# Designing a minibinder against the antitoxin HigA

The target was the antitoxin HigA from Nostocales.

Target sequence: MQNMTNKIGNKTLGTPKTYLELITAFPPRKITSEEELAITQNIIDSLLDQENLTTDERDYLHLLGLVVSEYEEENYPVADIYGVELLKVLMTELNLQPKDLMPIFADETIISDILSGEQPLTIEQIEKLSNFFHVSPSVFLKNV

Starting minibinder: MSLELYKALKRIFKSYGDDRFIFRARIYYRFEEKLKDLSEEEKEKYIEKIDPEFYKFLKKFKEK

Folding the sequences together gives this model.
């Protein structure tokens, strides 16, 4: 398997490999062990280190990503996020301050109380947030 | 991509029933360690190089 990593990392020696050549050199399979995960991840890392990727290389990278994702969802699930915690992440990632949410909330005191957990989001506020962020209102509700 | 952004995108894409970007978001969450010292501009160029479709989505998402 380490030789496989060298083959992919050796793109500077000639023409890029086609999708079929990539599949043949390392056929992706369902990952069932940490060892298989590590081998697959090393191949992903080698592709990500390349300066440029062809369409075939991107397609192969994404195929490897699918099998890794399946394994990681089964073995390292990530906790769900919704409601006010989701709102906080959206504000951080979009560089929004409480003042930017004034069109949704009556004033900054209400915004502060919602972000601190002092009061819950109302259905009206959820609808306004969903419109503002272009997301389904359901993301702000606990899963049923 | 950060863990928190990955969680947010996963929640959003599941609400649409759109699994294609969940797998892509997970790939980019996984290489955060590789990219952690890069500027936001450099990270965006890296994503654009390897997945132009996901880059276009992320750029629209961040235009708020």
């Amino acid at each position: 398997m380490q030789n496989m990593t060298n083959k992919i990392g050796n793109k500077t020696l000639g023409t890029p490999k086609t999708y079929l050549e990539l599949i043949t050199a390392f056929p992706p399979r369902k990952i069932t062990s940490e060892e298989e995960l590590a081998i697959t991840q090393n191949i992903i890392d080698s592709l990500l280190d390349q300066e440029n990727l062809t369409t075939d290389e991107r397609d192969y990278l994404h195929l490897l990503g699918l099998v890794v994702s399946e394994y990681e969802e089964e073995n390292y699930p990530v906790a769900d996020i919704y409601g006010v915690e989701l709102l906080k992440v959206l504000m951080t990632e979009l560089n929004l301050q409480p003042k930017d949410l004034m069109p949704i909330f009556a004033d900054e005191t209400i915004i502060s109380d919602i972000l601190s957990g002092e009061q819950p989001l109302t259905i009206e506020q959820i609808e306004k947030l969903s419109n503002f962020f272009h997301v389904s209102p359901s993301v702000f509700l606990k899963n049923v | 991509m950060s863990l928190e952004l990955y969680k947010a995108l996963k929640r959003i894409f599941k609400s649409y029933g759109d699994d294609r970007f969940i797998f892509r978001a997970r790939i980019y969450y996984r290489f955060e360690e590789k990219l952690k010292d890069l500027s936001e501009e450099e990270k965006e160029k890296y994503i654009e190089k390897i997945d132009p479709e996901f880059y276009k989505f992320l750029k629209k998402f961040k235009e708020k």

All structures and binding changes here were computed from predicted interfaces, not measured.

## Y6P + Y46I

Predicted affinity for the Y6P + Y46I variant fell sharply, and the starting design remained the baseline. The binder's Tyr6 had hydrogen-bonded to target Glu73 and leaned on Val78, while its Tyr46 had hydrogen-bonded to the backbone of target Leu48. The candidate could not be placed reliably, so its contacts are unknown. Proline may have disrupted the first helix, and isoleucine has no hydroxyl, so either change could be responsible.

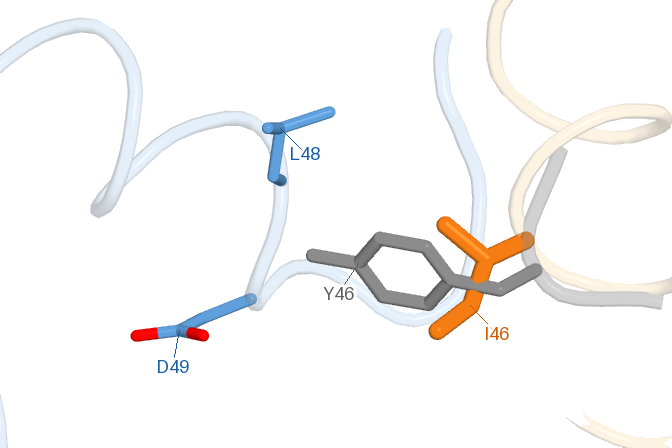
Y46I near target Leu48 and Asp49, with the old side chain in gray, the new one in orange and target residues in blue. The close-ups each come from a single predicted structure, whose polar contacts are dashed; the text counts only contacts that most of the models share.

## F31Y

In the F31Y variant, the modelled interaction with the target was strengthened, making it the new baseline. Phe31, in the binder's second helix, had rested against target Leu48. Tyrosine kept that contact, reached Asp45, and hydrogen-bonded to the Asp49 side chain and the backbone of Leu48 and Asp49. A ring tipped with a hydroxyl seems well suited to a hydrophobic spot bordered by acids.

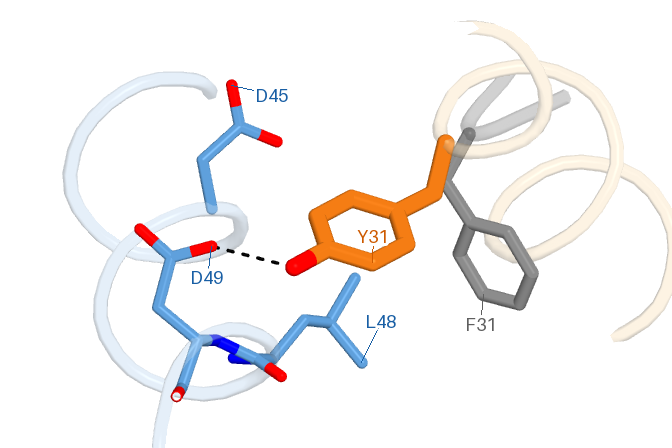
F31Y beside target Asp45, Leu48 and Asp49.

## F23I + K49R

Introduced into the baseline, F23I + K49R produced a predicted gain in binding, and both changes were kept. In the binder's second helix, Ile23 retained phenylalanine's contacts with target Gly65 and Leu66, while neighboring Ile27 took over the one with His62. Binder Arg49 still hydrogen-bonded to the backbone of target Glu51 but lost a backbone bond to Arg58. The smaller isoleucine may fit better against the target helix, though neither change was tried alone.

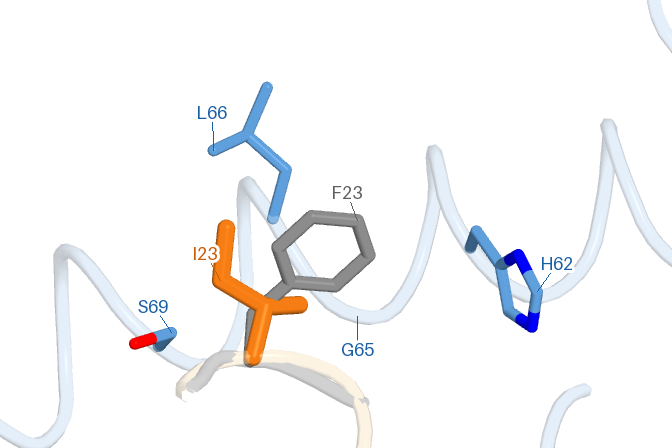
F23I facing target His62, Gly65, Leu66 and Ser69.

## R11E + R24Q

R11E + R24Q did essentially nothing to predicted binding and was not kept. The binder's Arg11 had formed a salt bridge with target Asp80 and hydrogen bonds to the backbone of Ser138, Val139 and Leu141. Glutamate gave these up and put a like charge near Asp80. Binder Gln24 also lost arginine's hydrogen bond to target His62. The contacts do not explain why this cost so little.

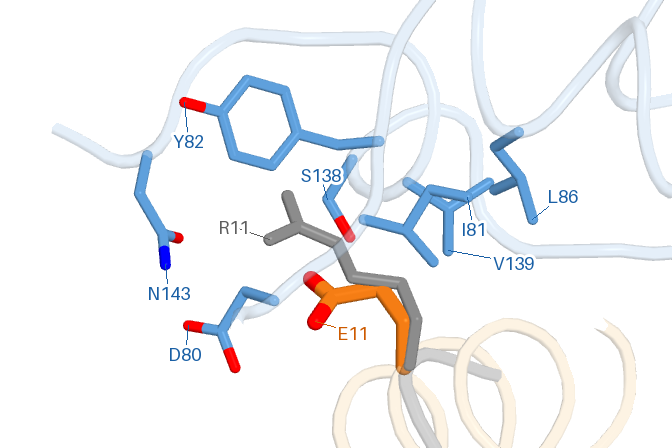
R11E among target Asp80, Ile81, Ser138 and Val139.

## R11Q

The R11Q variant showed unchanged binding in the prediction, so the baseline stood. Glutamine replaced the binder's arginine network with hydrogen bonds to target Asp80 and Tyr82, and binder Lys14 picked up a salt bridge to Asp80. Position 11 apparently did not require a positive charge.

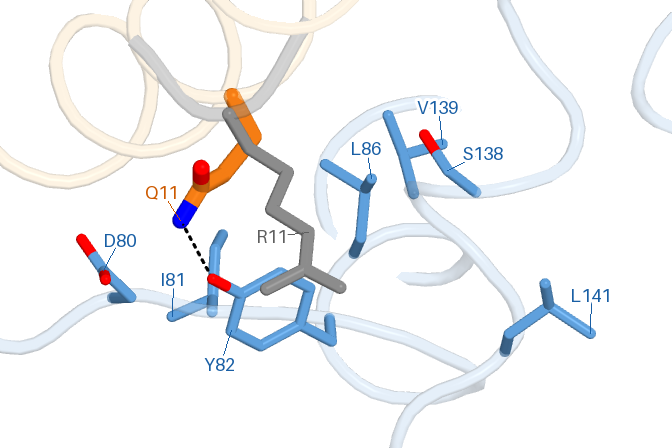
R11Q beside target Asp80, Tyr82 and Val139.

## L5Y + K7W + Y31H

Predicted affinity went down for L5Y + K7W + Y31H, and the candidate was dropped. On the binder's first helix, Tyr5 added a contact with target Val89, while Trp7 kept Val78 but lost Ile81. Binder His31 hydrogen-bonded to target Asp45 and Asp49 but no longer to the Leu48 backbone. Either lost contact might have mattered, but the changes cannot be separated.

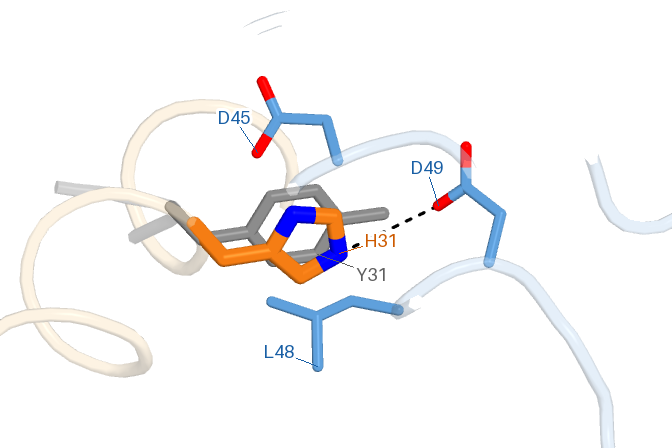
Y31H beside target Asp45, Leu48 and Asp49.

## E4D + K64P

With E4D + K64P, the computed interaction was preserved, and the baseline stayed put. Binder Asp4 lay against target Val89 as glutamate had. At the binder's C-terminus, Lys64 had only grazed target Leu94, Phe132 and His134, and proline grazed the latter two. Little changed at either end, which fits the outcome.

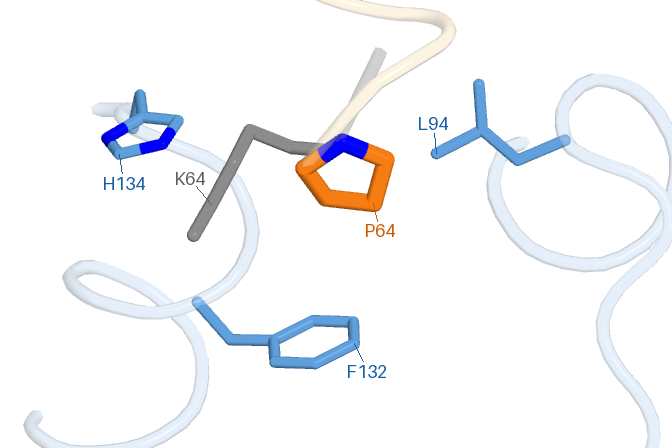
K64P near target Leu94, Phe132 and His134.

## S15A + R49K + K64V

S15A + R49K + K64V brought a predicted gain in binding and became the baseline. Binder Ala15, like serine, only brushed target Ser136, Ser138 and Val139, while adjacent Tyr16 moved its hydrogen bond from the target's His134 backbone to that of Ser136. Restoring binder Lys49 gave up the bond to target Glu51. Binder Val64 settled against target Leu94, a hydrophobic pairing that plausibly helped, although no candidate isolated it.

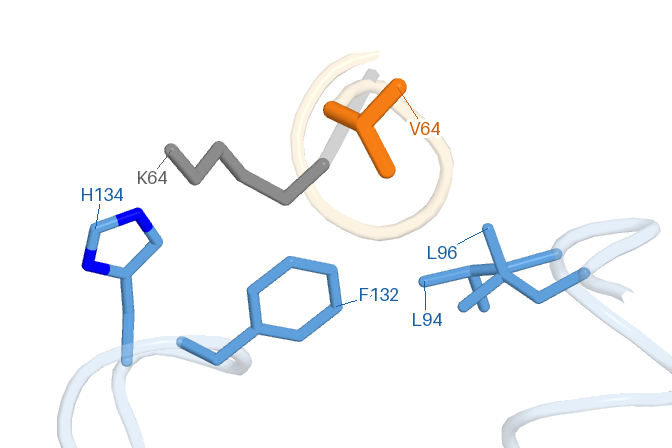
K64V near target Leu94, Leu96, Phe132 and His134.

## R11V

R11V reduced predicted binding and was discarded. The binder's valine touched target Asp80, Tyr82 and Val139 but could not replace arginine's salt bridge or hydrogen bonds, and binder Lys10 and Lys14 pairing with Asp80 did not make up the difference. Since glutamine and glutamate were tolerated on the previous baseline, the site probably prefers a longer, polar side chain to a short, branched one.

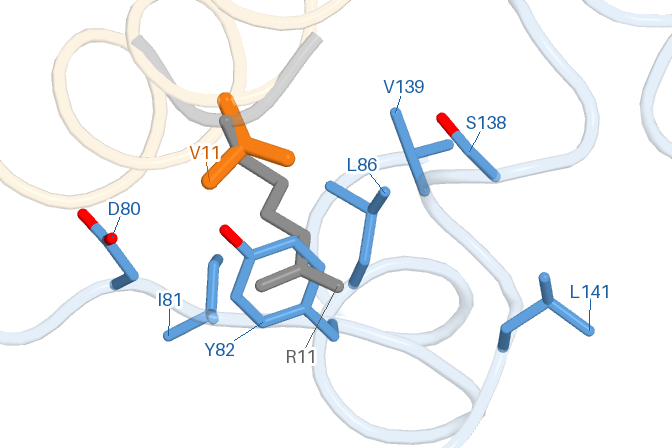
R11V among target Asp80, Tyr82 and Val139.

## D18N + R26H

The D18N + R26H variant showed poorer predicted binding and was set aside. Binder residue 18, in a loop, had no lasting target contact in either form. In the second helix, His26 touched target Val68 and Ser69 but traded arginine's salt bridge with Glu72 for a hydrogen bond. That weaker charge pairing may have contributed, as may an indirect effect of Asn18.

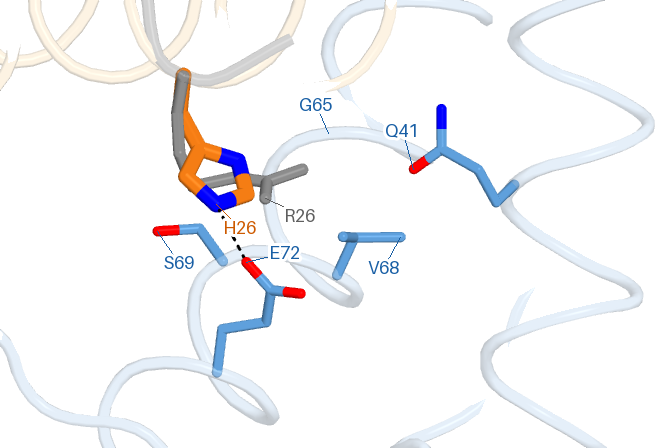
R26H facing target Val68, Ser69 and Glu72.

## Y28H

Predicted affinity for the Y28H variant stayed about the same, and tyrosine was retained. The smaller histidine in the binder's second helix largely withdrew from target Leu48, while binder Ile50 moved against it. That may have compensated, or the Tyr28 contact may simply have been minor.

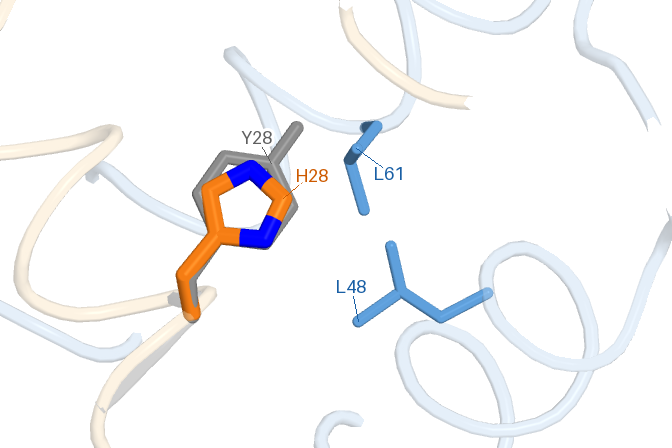
Y28H near target Leu48 and Leu61.

## R24S + R26H

In the R24S + R26H variant, the modelled interaction held steady, leaving the baseline in place. Binder Ser24 lost the hydrogen bond to target His62, and binder His26 again hydrogen-bonded to Glu72 in place of a salt bridge. Binder Arg30 gained a bond to target Gln41, perhaps offsetting these losses. Histidine at 26 was therefore not always costly.

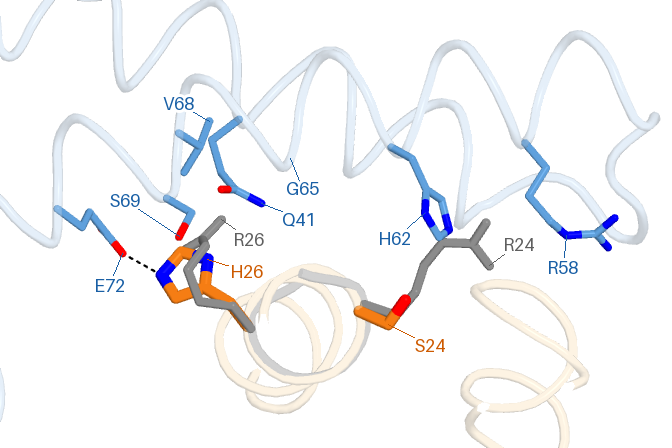
R24S and R26H along target His62, Val68, Ser69 and Glu72.

## R11V + R26H + L38M

Adding R11V + R26H + L38M produced a loss in predicted binding, and none was kept. The binder gave up the Arg11 salt bridge to target Asp80 and the Arg26 salt bridge to Glu72. Its loop residue 38 stayed clear of the target as leucine or methionine. Val11, already unfavorable alone, could account for the decline.

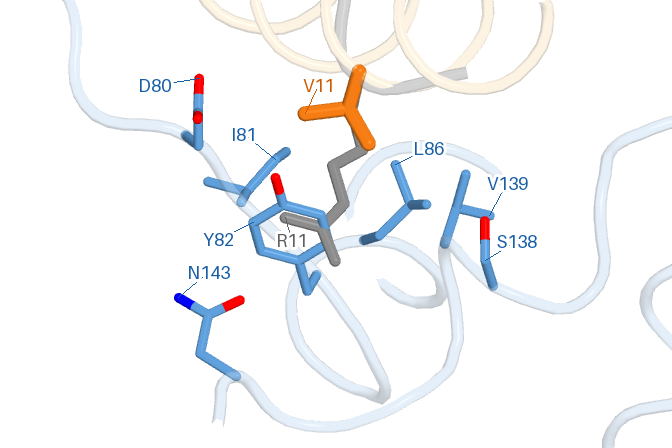
R11V beside target Asp80, Tyr82, Val139 and Asn143.

## D19E

The effect of D19E was to lower predicted binding, so aspartate stayed. Neither side chain, early in the binder's second helix, made steady contact with the target. Elsewhere, binder Arg24 lost its bond to target His62, and binder Lys62 its salt bridge to target Glu93. Aspartate may help set the start of the helix, but the contacts give no direct explanation.

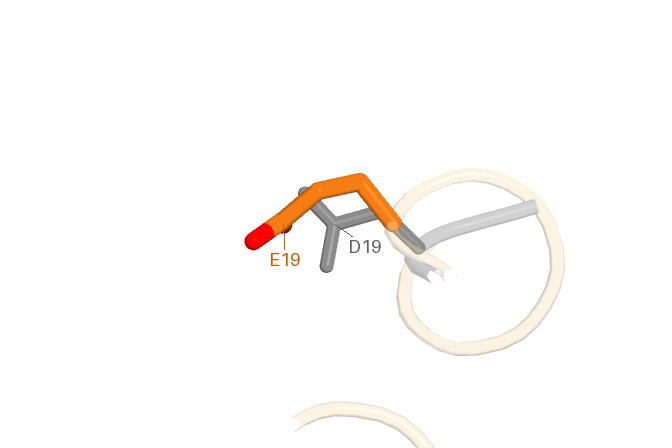
D19E, with no target residue close enough to be drawn.

## R11V + R26H

The R11V + R26H variant showed weaker computed binding and was not adopted. Binder Val11 again lacked arginine's hydrogen bonds to the target's C-terminal stretch, and His26 kept only Glu72 as a target partner. The decline recurred without L38M, so methionine was not needed to explain the earlier one.

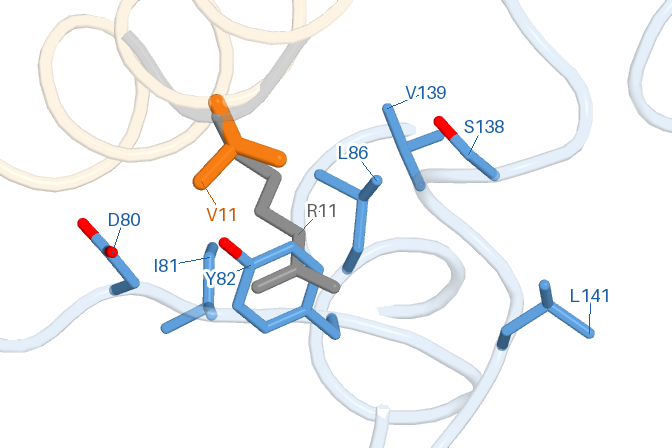
R11V near target Asp80, Tyr82, Val139 and Leu141.

## A8L

Predicted affinity dropped with A8L, and the baseline was unchanged. Ala8, in the binder's first helix, had sat just within reach of target Ile81, Leu86 and Val89. Leucine pressed against Leu86, Val89 and Leu90, but binder Arg11 lost its contact with target Ile81 and its bond to the Val139 backbone. Binder Tyr16 also switched backbone partners. The extra bulk probably displaced its neighbors, outweighing the new hydrophobic contacts.

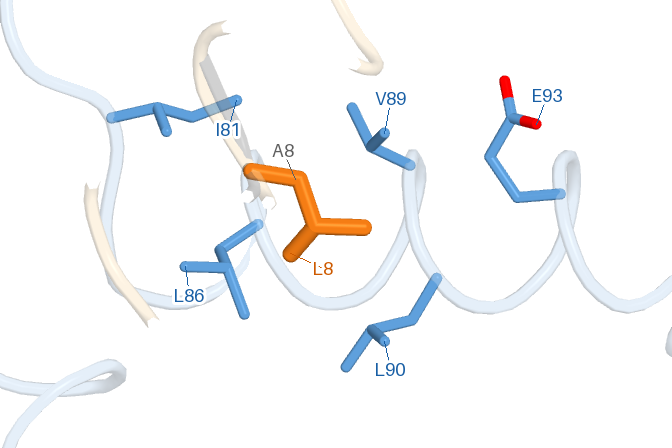
A8L facing target Ile81, Leu86, Val89 and Leu90.

## D51N

In the D51N variant, the predicted interaction was greatly weakened, and the change was rejected. Asp51, in the loop between the binder's third and fourth helices, had lain against target Arg58, whereas asparagine made no steady target contact. The two side chains are nearly the same size, so the negative charge probably mattered, either by attracting Arg58 or by stabilizing the binder's own fold.

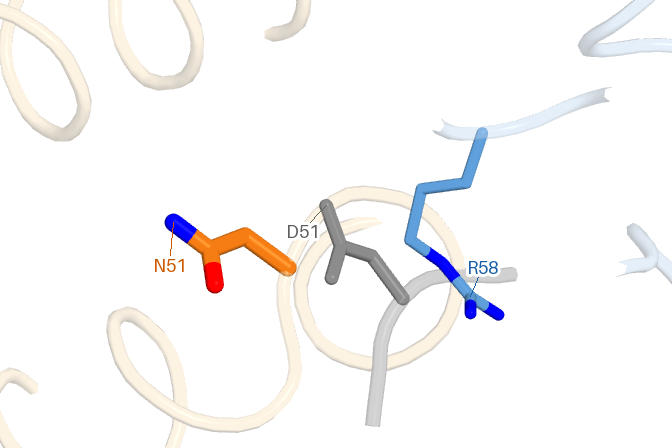
D51N near target Arg58.

## K7L

K7L produced no net change in predicted binding and was not carried forward. Leucine in the binder's first helix covered target Val78 and Ile81 just as lysine had. This suggests that lysine was contributing through its hydrocarbon stem more than its charge.

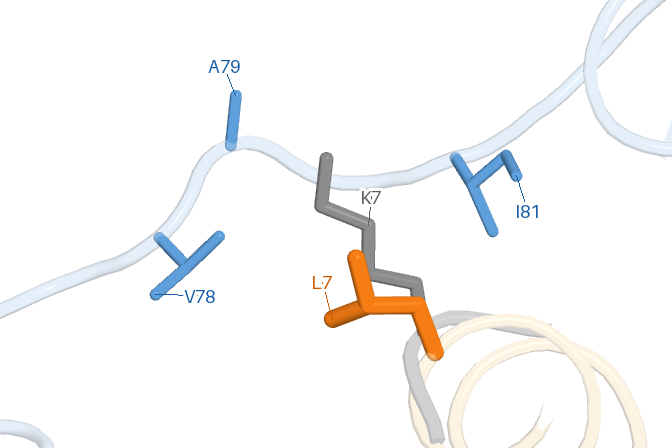
K7L beside target Val78, Ala79 and Ile81.

## R11V + Y46K

R11V + Y46K reduced predicted binding, and the baseline held. In the binder's third helix, Lys46 kept tyrosine's hydrogen bond to the target's Leu48 backbone and added bonds to the backbone of Asp49 and Gln50. Binder Val11 once more gave up the arginine network. Whatever lysine offered, it did not rescue the valine.

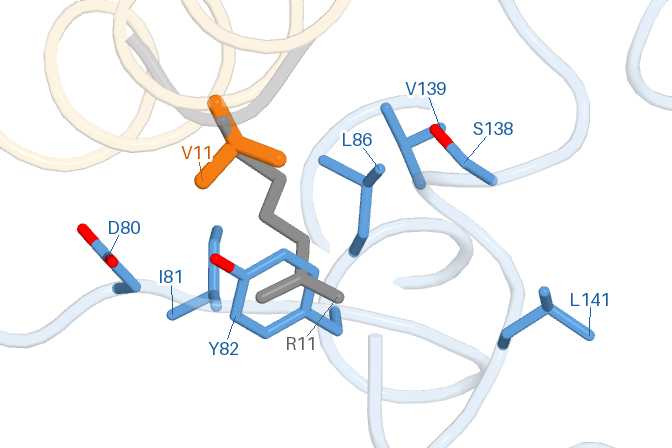
R11V among target Asp80, Tyr82, Ser138 and Val139.

## The final design

The best design came from the S15A + R49K + K64V candidate. It differed from the start by S15A + F23I + F31Y + K64V, with position 49 back at lysine. Its predicted binding was far better, and its interface was modelled with confidence.

Final sequence: MSLELYKALKRIFKAYGDDRFIIRARIYYRYEEKLKDLSEEEKEKYIEKIDPEFYKFLKKFKEV

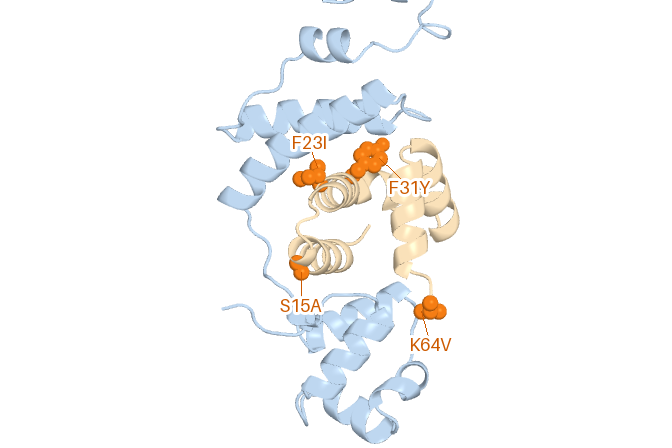
The final complex, with the target in pale blue, the binder in pale orange and the side chains that differ from the start as orange spheres.

## What HigA wants from a binder

The predictions favor a binder whose first two helices carry most of the interface. The clearest preferences are tyrosine at binder position 31, against target Leu48 and Asp49, and aspartate at 51, near target Arg58. Position 11, between target Asp80 and the C-terminal stretch, suits a long polar side chain: arginine bonded most extensively, but glutamine was predicted to do about as well.

Compact hydrophobic residues are favored at binder position 23, against target Gly65 and Leu66, and at 64, against Leu94, though both arrived alongside other changes. Binder position 7 accepts lysine or leucine over target Val78 and Ile81. Arginine at binder position 26 is the safer partner for target Glu72, while 24 and 28 appear more forgiving.

The predictions argue against valine at binder position 11, leucine's bulk at 8, asparagine at 51, glutamate at 19, and proline at 6 combined with isoleucine at 46.